Scientist: This site on an XRE family transcriptional regulator mixes hydrophobic side chains with charged and polar ones. How can a 90-residue minibinder cover the first kind while satisfying the others?

The target sequence: MTEQMIVDVAKMFKKRVKDGLFDRDMTQRDLANAVGVTEAVLSLAINTYAINKQSREVRAKVRQLLDIQDI

The starting binder: SLNFEAMNPYEKRVVRQLGRVERRIARLLREAERKGDEVSVEVLQALQQNIVFLLALMESNPEGWADTVADSLDDIENLLDDVEEELRRQ

The two are predicted to dock like this:
């Protein structure tokens, strides 16, 4: 349950990020630059369920930039 | 608990993919360490933890893990392609 829920939430977040980038005519590279990380660090945080501290911090910044409040 | 011999052919393929991905992460991690690419090292170490997490998922959801694990491995492989490309530029 807990593991599956983490993966499911990560998939929802990934979709929300894709939609947010599309709505703003931004690339993933643009987002990485805005957060101040490499594309690989960004991709780890938004395309996987990585739970390490850096990924959590990156996701928090992405939420702010893309106005993702509910997940 | 999981028994490889009892798995259907699809499940066996996913387990083999998991093994290949784990070994690929290990190879790229050694390369990143040799090149002193600390960012790639951290990403690859986090991906090793993602593999450990997938093993735990397979144990906790023995009847329904295969599609979730396969999808997760595909996402990890896409990221590994990017990490490998970056390391080759150095």
């Amino acid at each position: 349950m807990t593991e599956q829920m983490i993966v499911d939430v990560a998939k929802m977040f990934k979709k929300r990020v894709k939609d947010g980038l599309f709505d703003r005519d931004m690339t993933q590279r643009d987002l990485a630059n805005a957060v101040g990380v490499t594309e690989a660090v960004l991709s780890l945080a938004i395309n996987t369920y990585a739970i390490n501290k850096q990924s959590r911090e990156v996701r928090a910044k992405v939420r702010q930039l893309l106005d993702i409040q509910d997940i | 608990s999981l028994n490889f011999e009892a798995m259907n052919p699809y499940e066996k393929r996913v387990v083999r993919q998991l093994g290949r991905v784990e070994r690929r992460i290990a190879r790229l991690l050694r390369e990143a360490e040799r090149k002193g690419d600390e960012v790639s090292v951290e990403v690859l170490q986090a991906l090793q933890q993602n593999i450990v997490f997938l093993l735990a998922l397979m144990e906790s959801n023995p009847e329904g893990w295969a599609d979730t694990v396969a999808d997760s491995l595909d996402d990890i492989e896409n990221l590994l392609d990017d990490v490998e490309e970056e390391l080759r530029r150095q």

Colleague: The binder starts with its second and third helices against the site. All structures and outcomes here are computed, and none is measured.

Scientist: Binder Leu79, in helix 3, rests against target Ala40, Ser43 and Leu44. Would L79F make a stronger or a weaker candidate?

Colleague: Much weaker, the prediction suggests. Phe79 trades target Ala40 for Thr48, while binder Ala46 loses target Leu44 and binder Asn50 loses its hydrogen bond to Thr48. The ring probably crowds its neighbours.

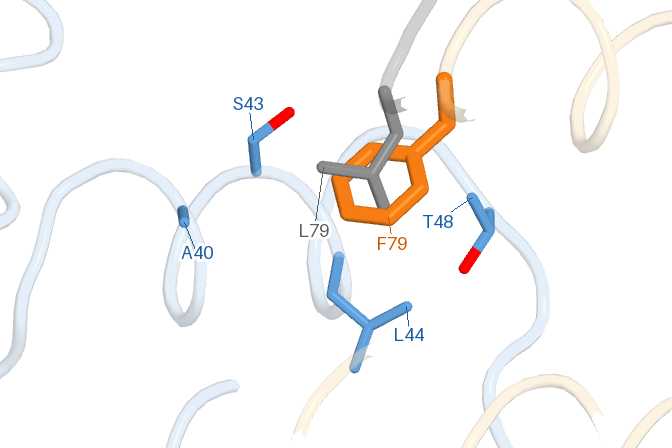
L79F beside target Ala40, Ser43, Leu44 and Thr48, with the old side chain gray, the new one orange and target residues blue. Throughout, dashed lines are the polar contacts of just the one model drawn; a bond that most other predictions lack is treated as absent in the text.

Scientist: Binder Val39, in helix 2, grazes target Thr38 and Val41. Assess whether V39I damages binding.

Colleague: It does; predicted binding suffers badly. Ile39 makes fuller contact with target Thr38, so perhaps added bulk here disturbs how the helix sits.

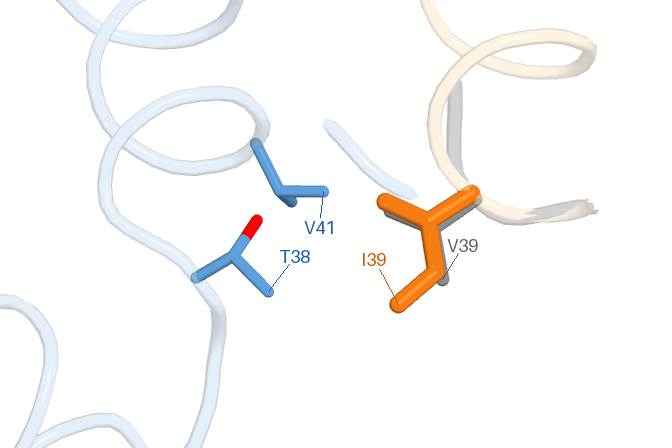
V39I beside target Thr38 and Val41.

Scientist: Binder Glu42 brushes target Gln54, and binder Asp75 forms a salt bridge with target Lys14. How does binding shift, if at all, with E42S+D75Q?

Colleague: It shifts downward in the prediction. Ser42 stays marginal, and Gln75 offers Lys14 a hydrogen bond instead of a salt bridge. Lost charge attraction may matter, but either change could be responsible.

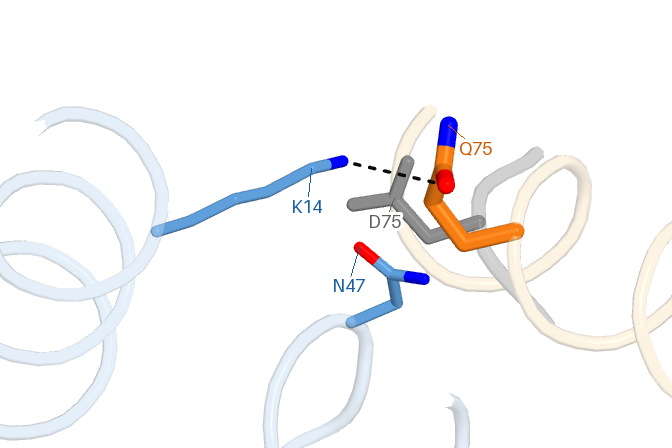
D75Q beside target Lys14 and Asn47.

Scientist: Back at binder Val39, on the fringe of target Thr38 and Val41, should V39T be considered a gain-of-binding variant?

Colleague: Yes, it gains predicted binding and becomes the working design. Thr39 still makes little contact. Elsewhere, binder Leu47 reaches target Thr48, and binder Asn50 moves its side-chain hydrogen bond to the backbone of target Tyr49. Threonine is about valine's size, and its hydroxyl may better suit an edge exposed to water.

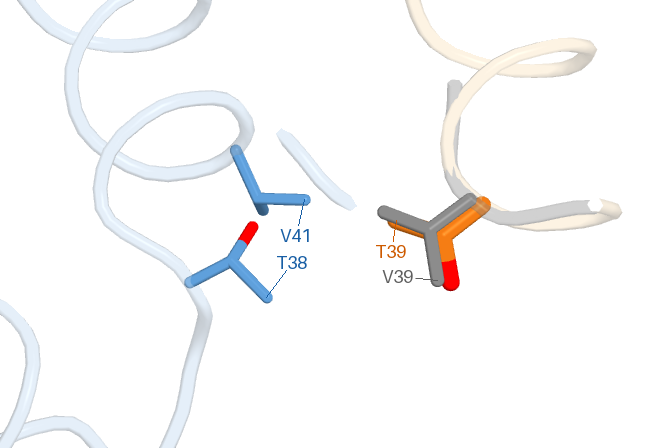
V39T beside target Thr38 and Val41.

Scientist: With Thr39 in place, binder Leu79 still meets target Ala40, Ser43 and Leu44. Would L79F be stronger or weaker here?

Colleague: Weaker, as modelled. Phe79 again exchanges target Ala40 for Thr48, and binder Asn50 and Phe53 lose contact with target Tyr49. The ring seems to unsettle the interface in both backgrounds.

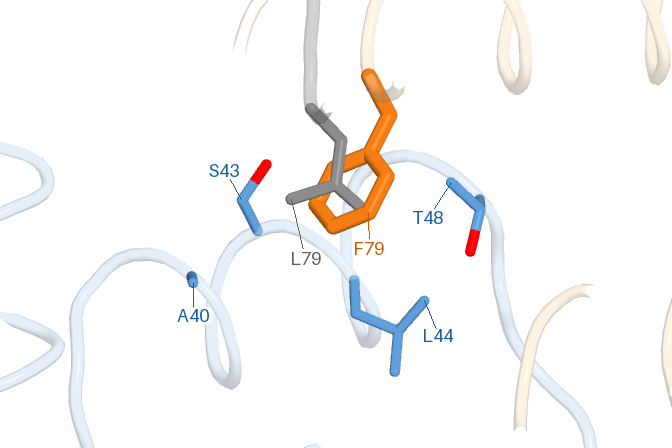
L79F beside target Ala40, Ser43, Leu44 and Thr48.

Scientist: Assess whether L79Y, replacing that same leucine against target Ala40, Ser43 and Leu44, damages binding.

Colleague: It does; computed binding suffers severely. No reliable bound arrangement emerges, so there are no contacts to interpret, though the result fits a space too tight for an aromatic ring.

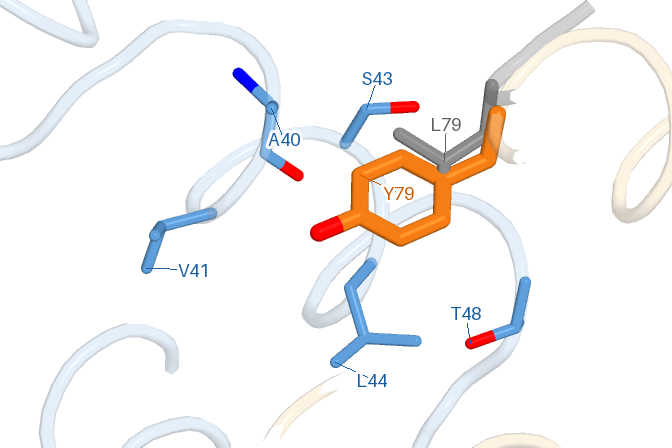
L79Y with target Ala40, Val41, Ser43, Leu44 and Thr48.

Scientist: How does binding shift with L79V, which shortens the binder side chain facing target Ala40, Ser43 and Leu44?

Colleague: It doesn't shift appreciably in the prediction, and the working design keeps leucine. Val79 holds Ser43 and Leu44, while binder Asp82 picks up Ala40. A smaller aliphatic group apparently fits where rings struggle.

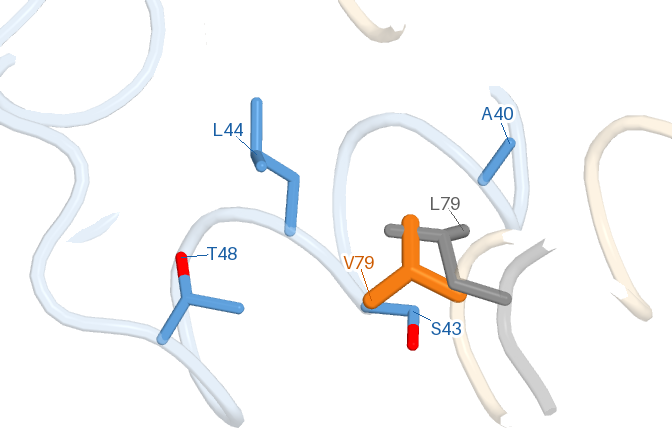
L79V beside target Ala40, Ser43, Leu44 and Thr48.

Scientist: Binder Phe53, in helix 2, nestles among target Glu3, Ile6, Val7 and Tyr49. Is F53R a gain-of-binding variant?

Colleague: No, it loses a great deal of predicted binding, and the binder's placement becomes uncertain. Arginine could in principle pair with Glu3, but putting a charge among largely hydrophobic neighbours probably costs more.

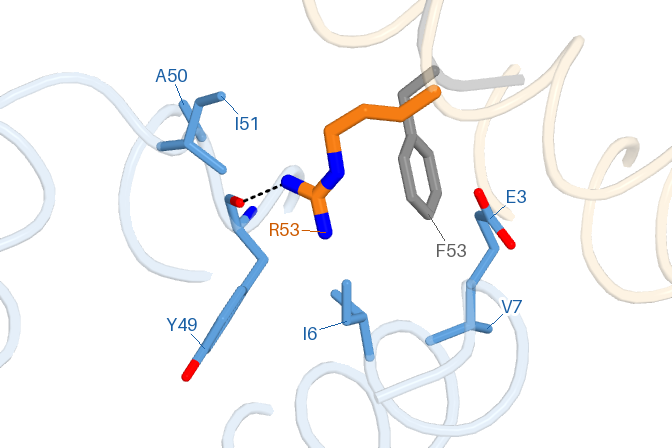
F53R with target Glu3, Ile6, Val7 and Tyr49.

Scientist: In helix 2, binder Leu47 touches target Leu44 and Thr48, and binder Ala56 touches target Glu3. Would L47M+A56K be stronger or weaker?

Colleague: Weaker, by prediction. Met47 keeps only Leu44, and Lys56 meets Glu3 without forming a salt bridge. These flexible side chains may give little in return for being held still, though their effects can't be separated.

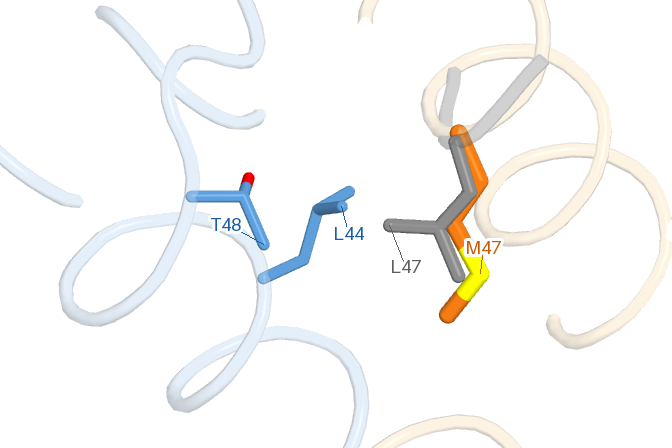
L47M beside target Leu44 and Thr48.

Scientist: Binder Leu54, also in helix 2, leans on target Tyr49. Assess whether L54Y damages binding.

Colleague: It does; modelled binding falls sharply. Tyr54 still meets Tyr49, but binder Leu47 loses target Thr48. Pairing aromatic rings takes suitable geometry, and this one may nudge the helix aside.

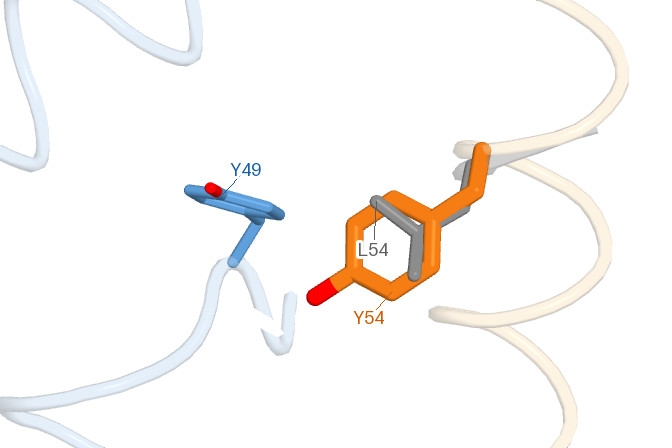
L54Y beside target Tyr49.

Scientist: Binder Glu42, in helix 2, only skims target Asn52 and Gln54. Can you tell me how binding shifts with E42Q?

Colleague: It shifts far downward in the prediction. Gln42 remains peripheral, while binder Val43 loses target Leu44 and other contacts rearrange. The negative charge may matter, since the shape hardly changes, but the local contacts don't explain so large a loss.

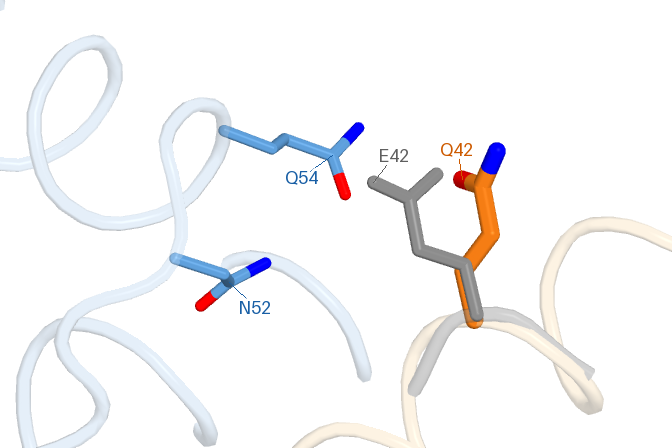
E42Q beside target Asn52 and Gln54.

Scientist: Binder Ala46, in helix 2, sits against target Leu44. Should A46M count as a gain-of-binding variant?

Colleague: No, it is predicted to lose binding heavily, with no dependable model of the complex. Alanine probably allows a close approach that the longer methionine blocks.

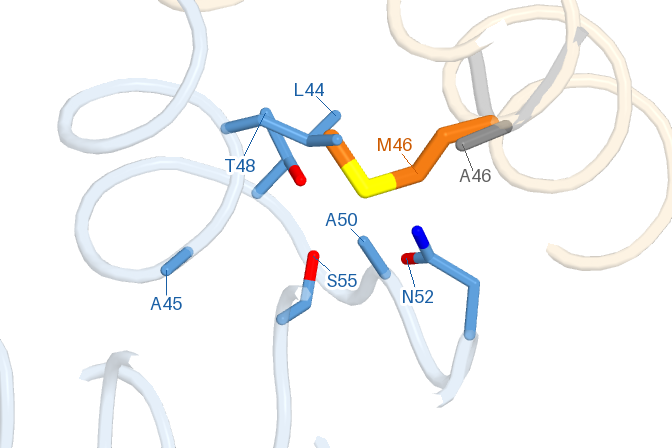
A46M laid onto the earlier design's pose, with target Leu44, Ala45, Thr48 and Asn52.

Scientist: Binder Thr39 grazes target Thr38 and Val41, while binder Asn50 touches target Tyr49 and hydrogen-bonds to its backbone. Would T39I+N50V be stronger or weaker?

Colleague: Far weaker, as computed. Ile39 makes scant contact, and Val50 meets target Tyr49 and Ala50 but cannot supply the side-chain hydrogen bond. Both changes may contribute, since isoleucine at position 39 also fares poorly alone.

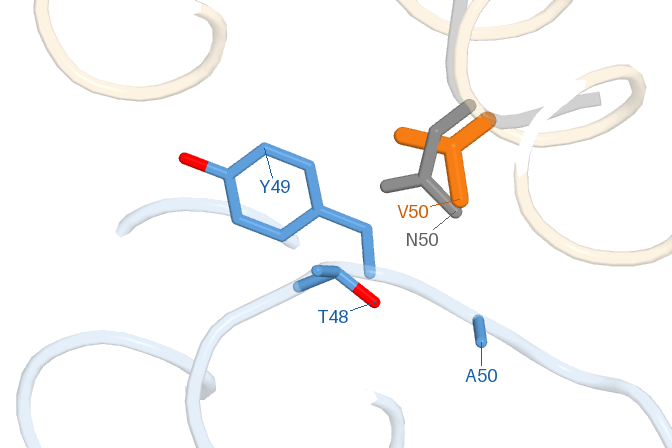
N50V beside target Thr48, Tyr49 and Ala50.

Scientist: Binder Asn50 hydrogen-bonds to the backbone of target Tyr49, and binder Ser60 to target Glu3. Assess whether N50D+S60E damages binding.

Colleague: It does; expected binding suffers. Asp50 hydrogen-bonds to target Thr48 and the backbone of Tyr49 and Ala50, but Glu60 brings a negative charge close to Glu3. Repulsion is a plausible cause, though partly burying aspartate could also be costly.

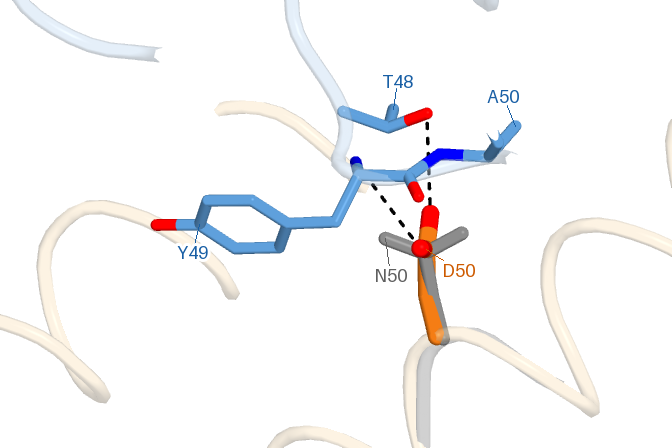
N50D beside target Thr48, Tyr49 and Ala50.

Scientist: How does binding shift with N50S alone, replacing the binder asparagine that holds the target's loop at Tyr49?

Colleague: Steeply downward, the prediction says. Ser50 hardly reaches the loop, and the hydrogen bond disappears. Serine is polar too, but probably too short for this job.

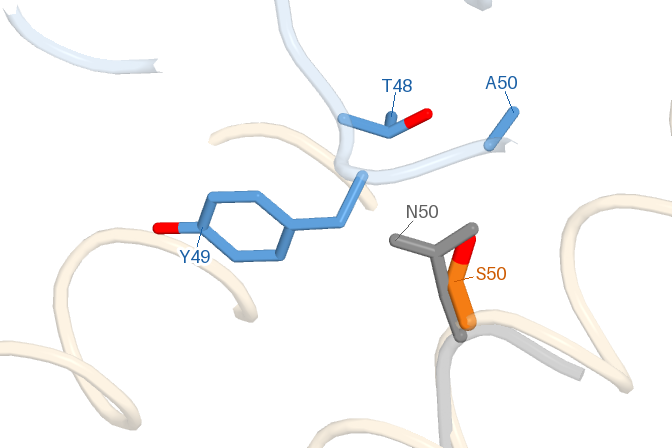
N50S beside target Thr48, Tyr49 and Ala50.

Scientist: Binder Gln17, in helix 1, and Trp65, in helix 3, have no consistent target contact. Is Q17R+W65H a gain-of-binding variant?

Colleague: Yes, it gains modelled binding, and both changes join V39T in the working design. Arg17 finds no lasting partner on the target, His65 brushes target Gln4, and binder Thr68 now touches and hydrogen-bonds to target Lys11. Helix 3 may settle more favorably, but neither change can be credited alone.

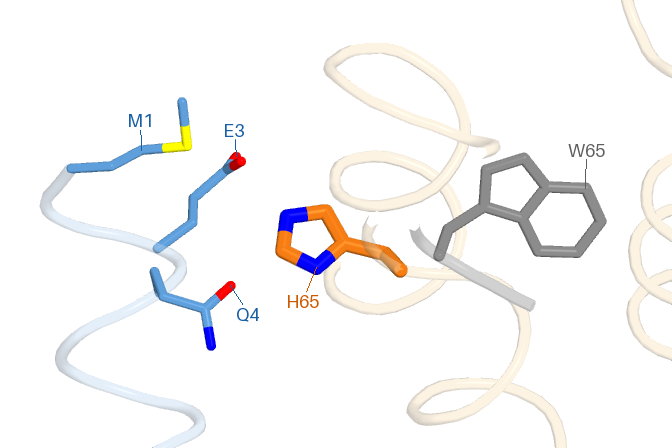
W65H beside target Met1, Glu3 and Gln4.

Scientist: Binder Leu47 contacts target Leu44 and Thr48, and binder Leu79 contacts target Ala40, Ser43 and Leu44. Would L47V+L79H be stronger or weaker?

Colleague: Much weaker in the prediction, and the bound arrangement is unclear. Shortening one leucine while swapping the other for a polar ring probably spoils the hydrophobic cover over Leu44, though each change's share is unknown.

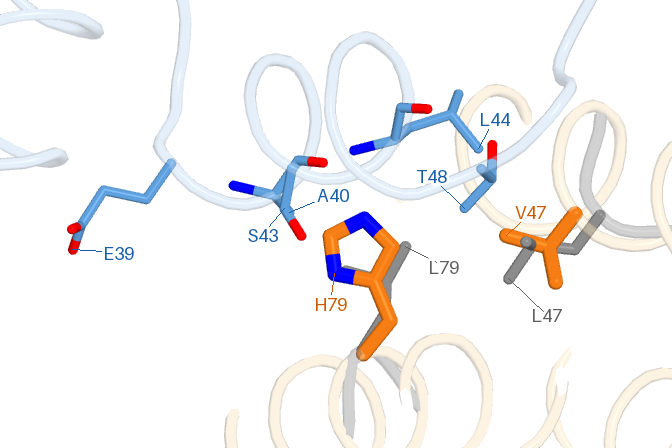
L47V+L79H laid onto the earlier design's pose, with target Ala40, Ser43, Leu44 and Thr48.

Scientist: Binder Asp82, in helix 3, has no persistent target contact in the working design. Assess whether D82L damages binding.

Colleague: It doesn't; predicted binding improves, and the change is kept. Leu82 lies against target Glu39 and Ala40, although binder Leu47 loses target Thr48. Leucine likely extends the hydrophobic surface one helical turn beyond binder Leu79, and removing a negative charge near Glu39 may also help.

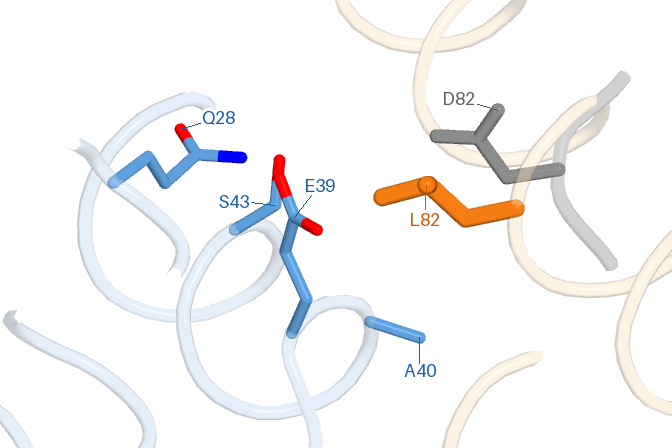
D82L beside target Gln28, Glu39, Ala40 and Ser43.

Scientist: Which design is best overall?

Colleague: The one carrying Q17R+V39T+W65H+D82L. It is predicted to bind far better than the start, with a confidently modelled interface.

Its sequence: SLNFEAMNPYEKRVVRRLGRVERRIARLLREAERKGDETSVEVLQALQQNIVFLLALMESNPEGHADTVADSLDDIENLLDLVEEELRRQ

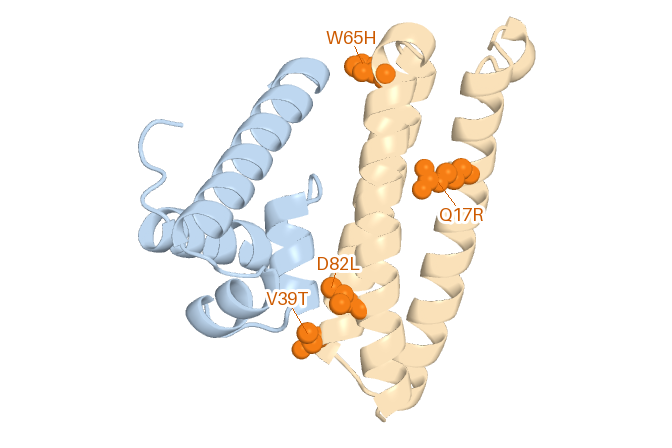
The final complex, with the target pale blue, the binder pale orange and side chains that differ from the start as orange spheres.

Scientist: What does this target want from a binder?

Colleague: The predictions favor a closely fitted hydrophobic face. On helix 2, binder Val43 meets target Val41, while a small Ala46 and an aliphatic Leu47 cover target Leu44. Binder Phe53, Leu54 and Leu57 together cover target Glu3, Ile6, Val7 and Tyr49. On helix 3, binder Leu79 and Leu82 span target Glu39, Ala40, Ser43 and Leu44. Valine seems tolerated at 79, at least alongside binder Asp82.

They also favor polar partners of suitable reach and charge: binder Asn50 for the backbone of target Tyr49, binder Ser60 for target Glu3, binder Thr68 for target Lys11, and binder Asp75 for target Lys14. Away from the centre, they prefer binder Thr39, Glu42, and Arg17 with His65 as a pair.

They disfavor aromatic rings at binder positions 54 and 79, extra bulk at 39 and 46, arginine at 53, glutamine at 42 and serine at 50. Less certainly, they argue against a negative charge facing target Glu3. Added hydrophobic surface looks most useful where there is room beside the existing interface, as at binder position 82.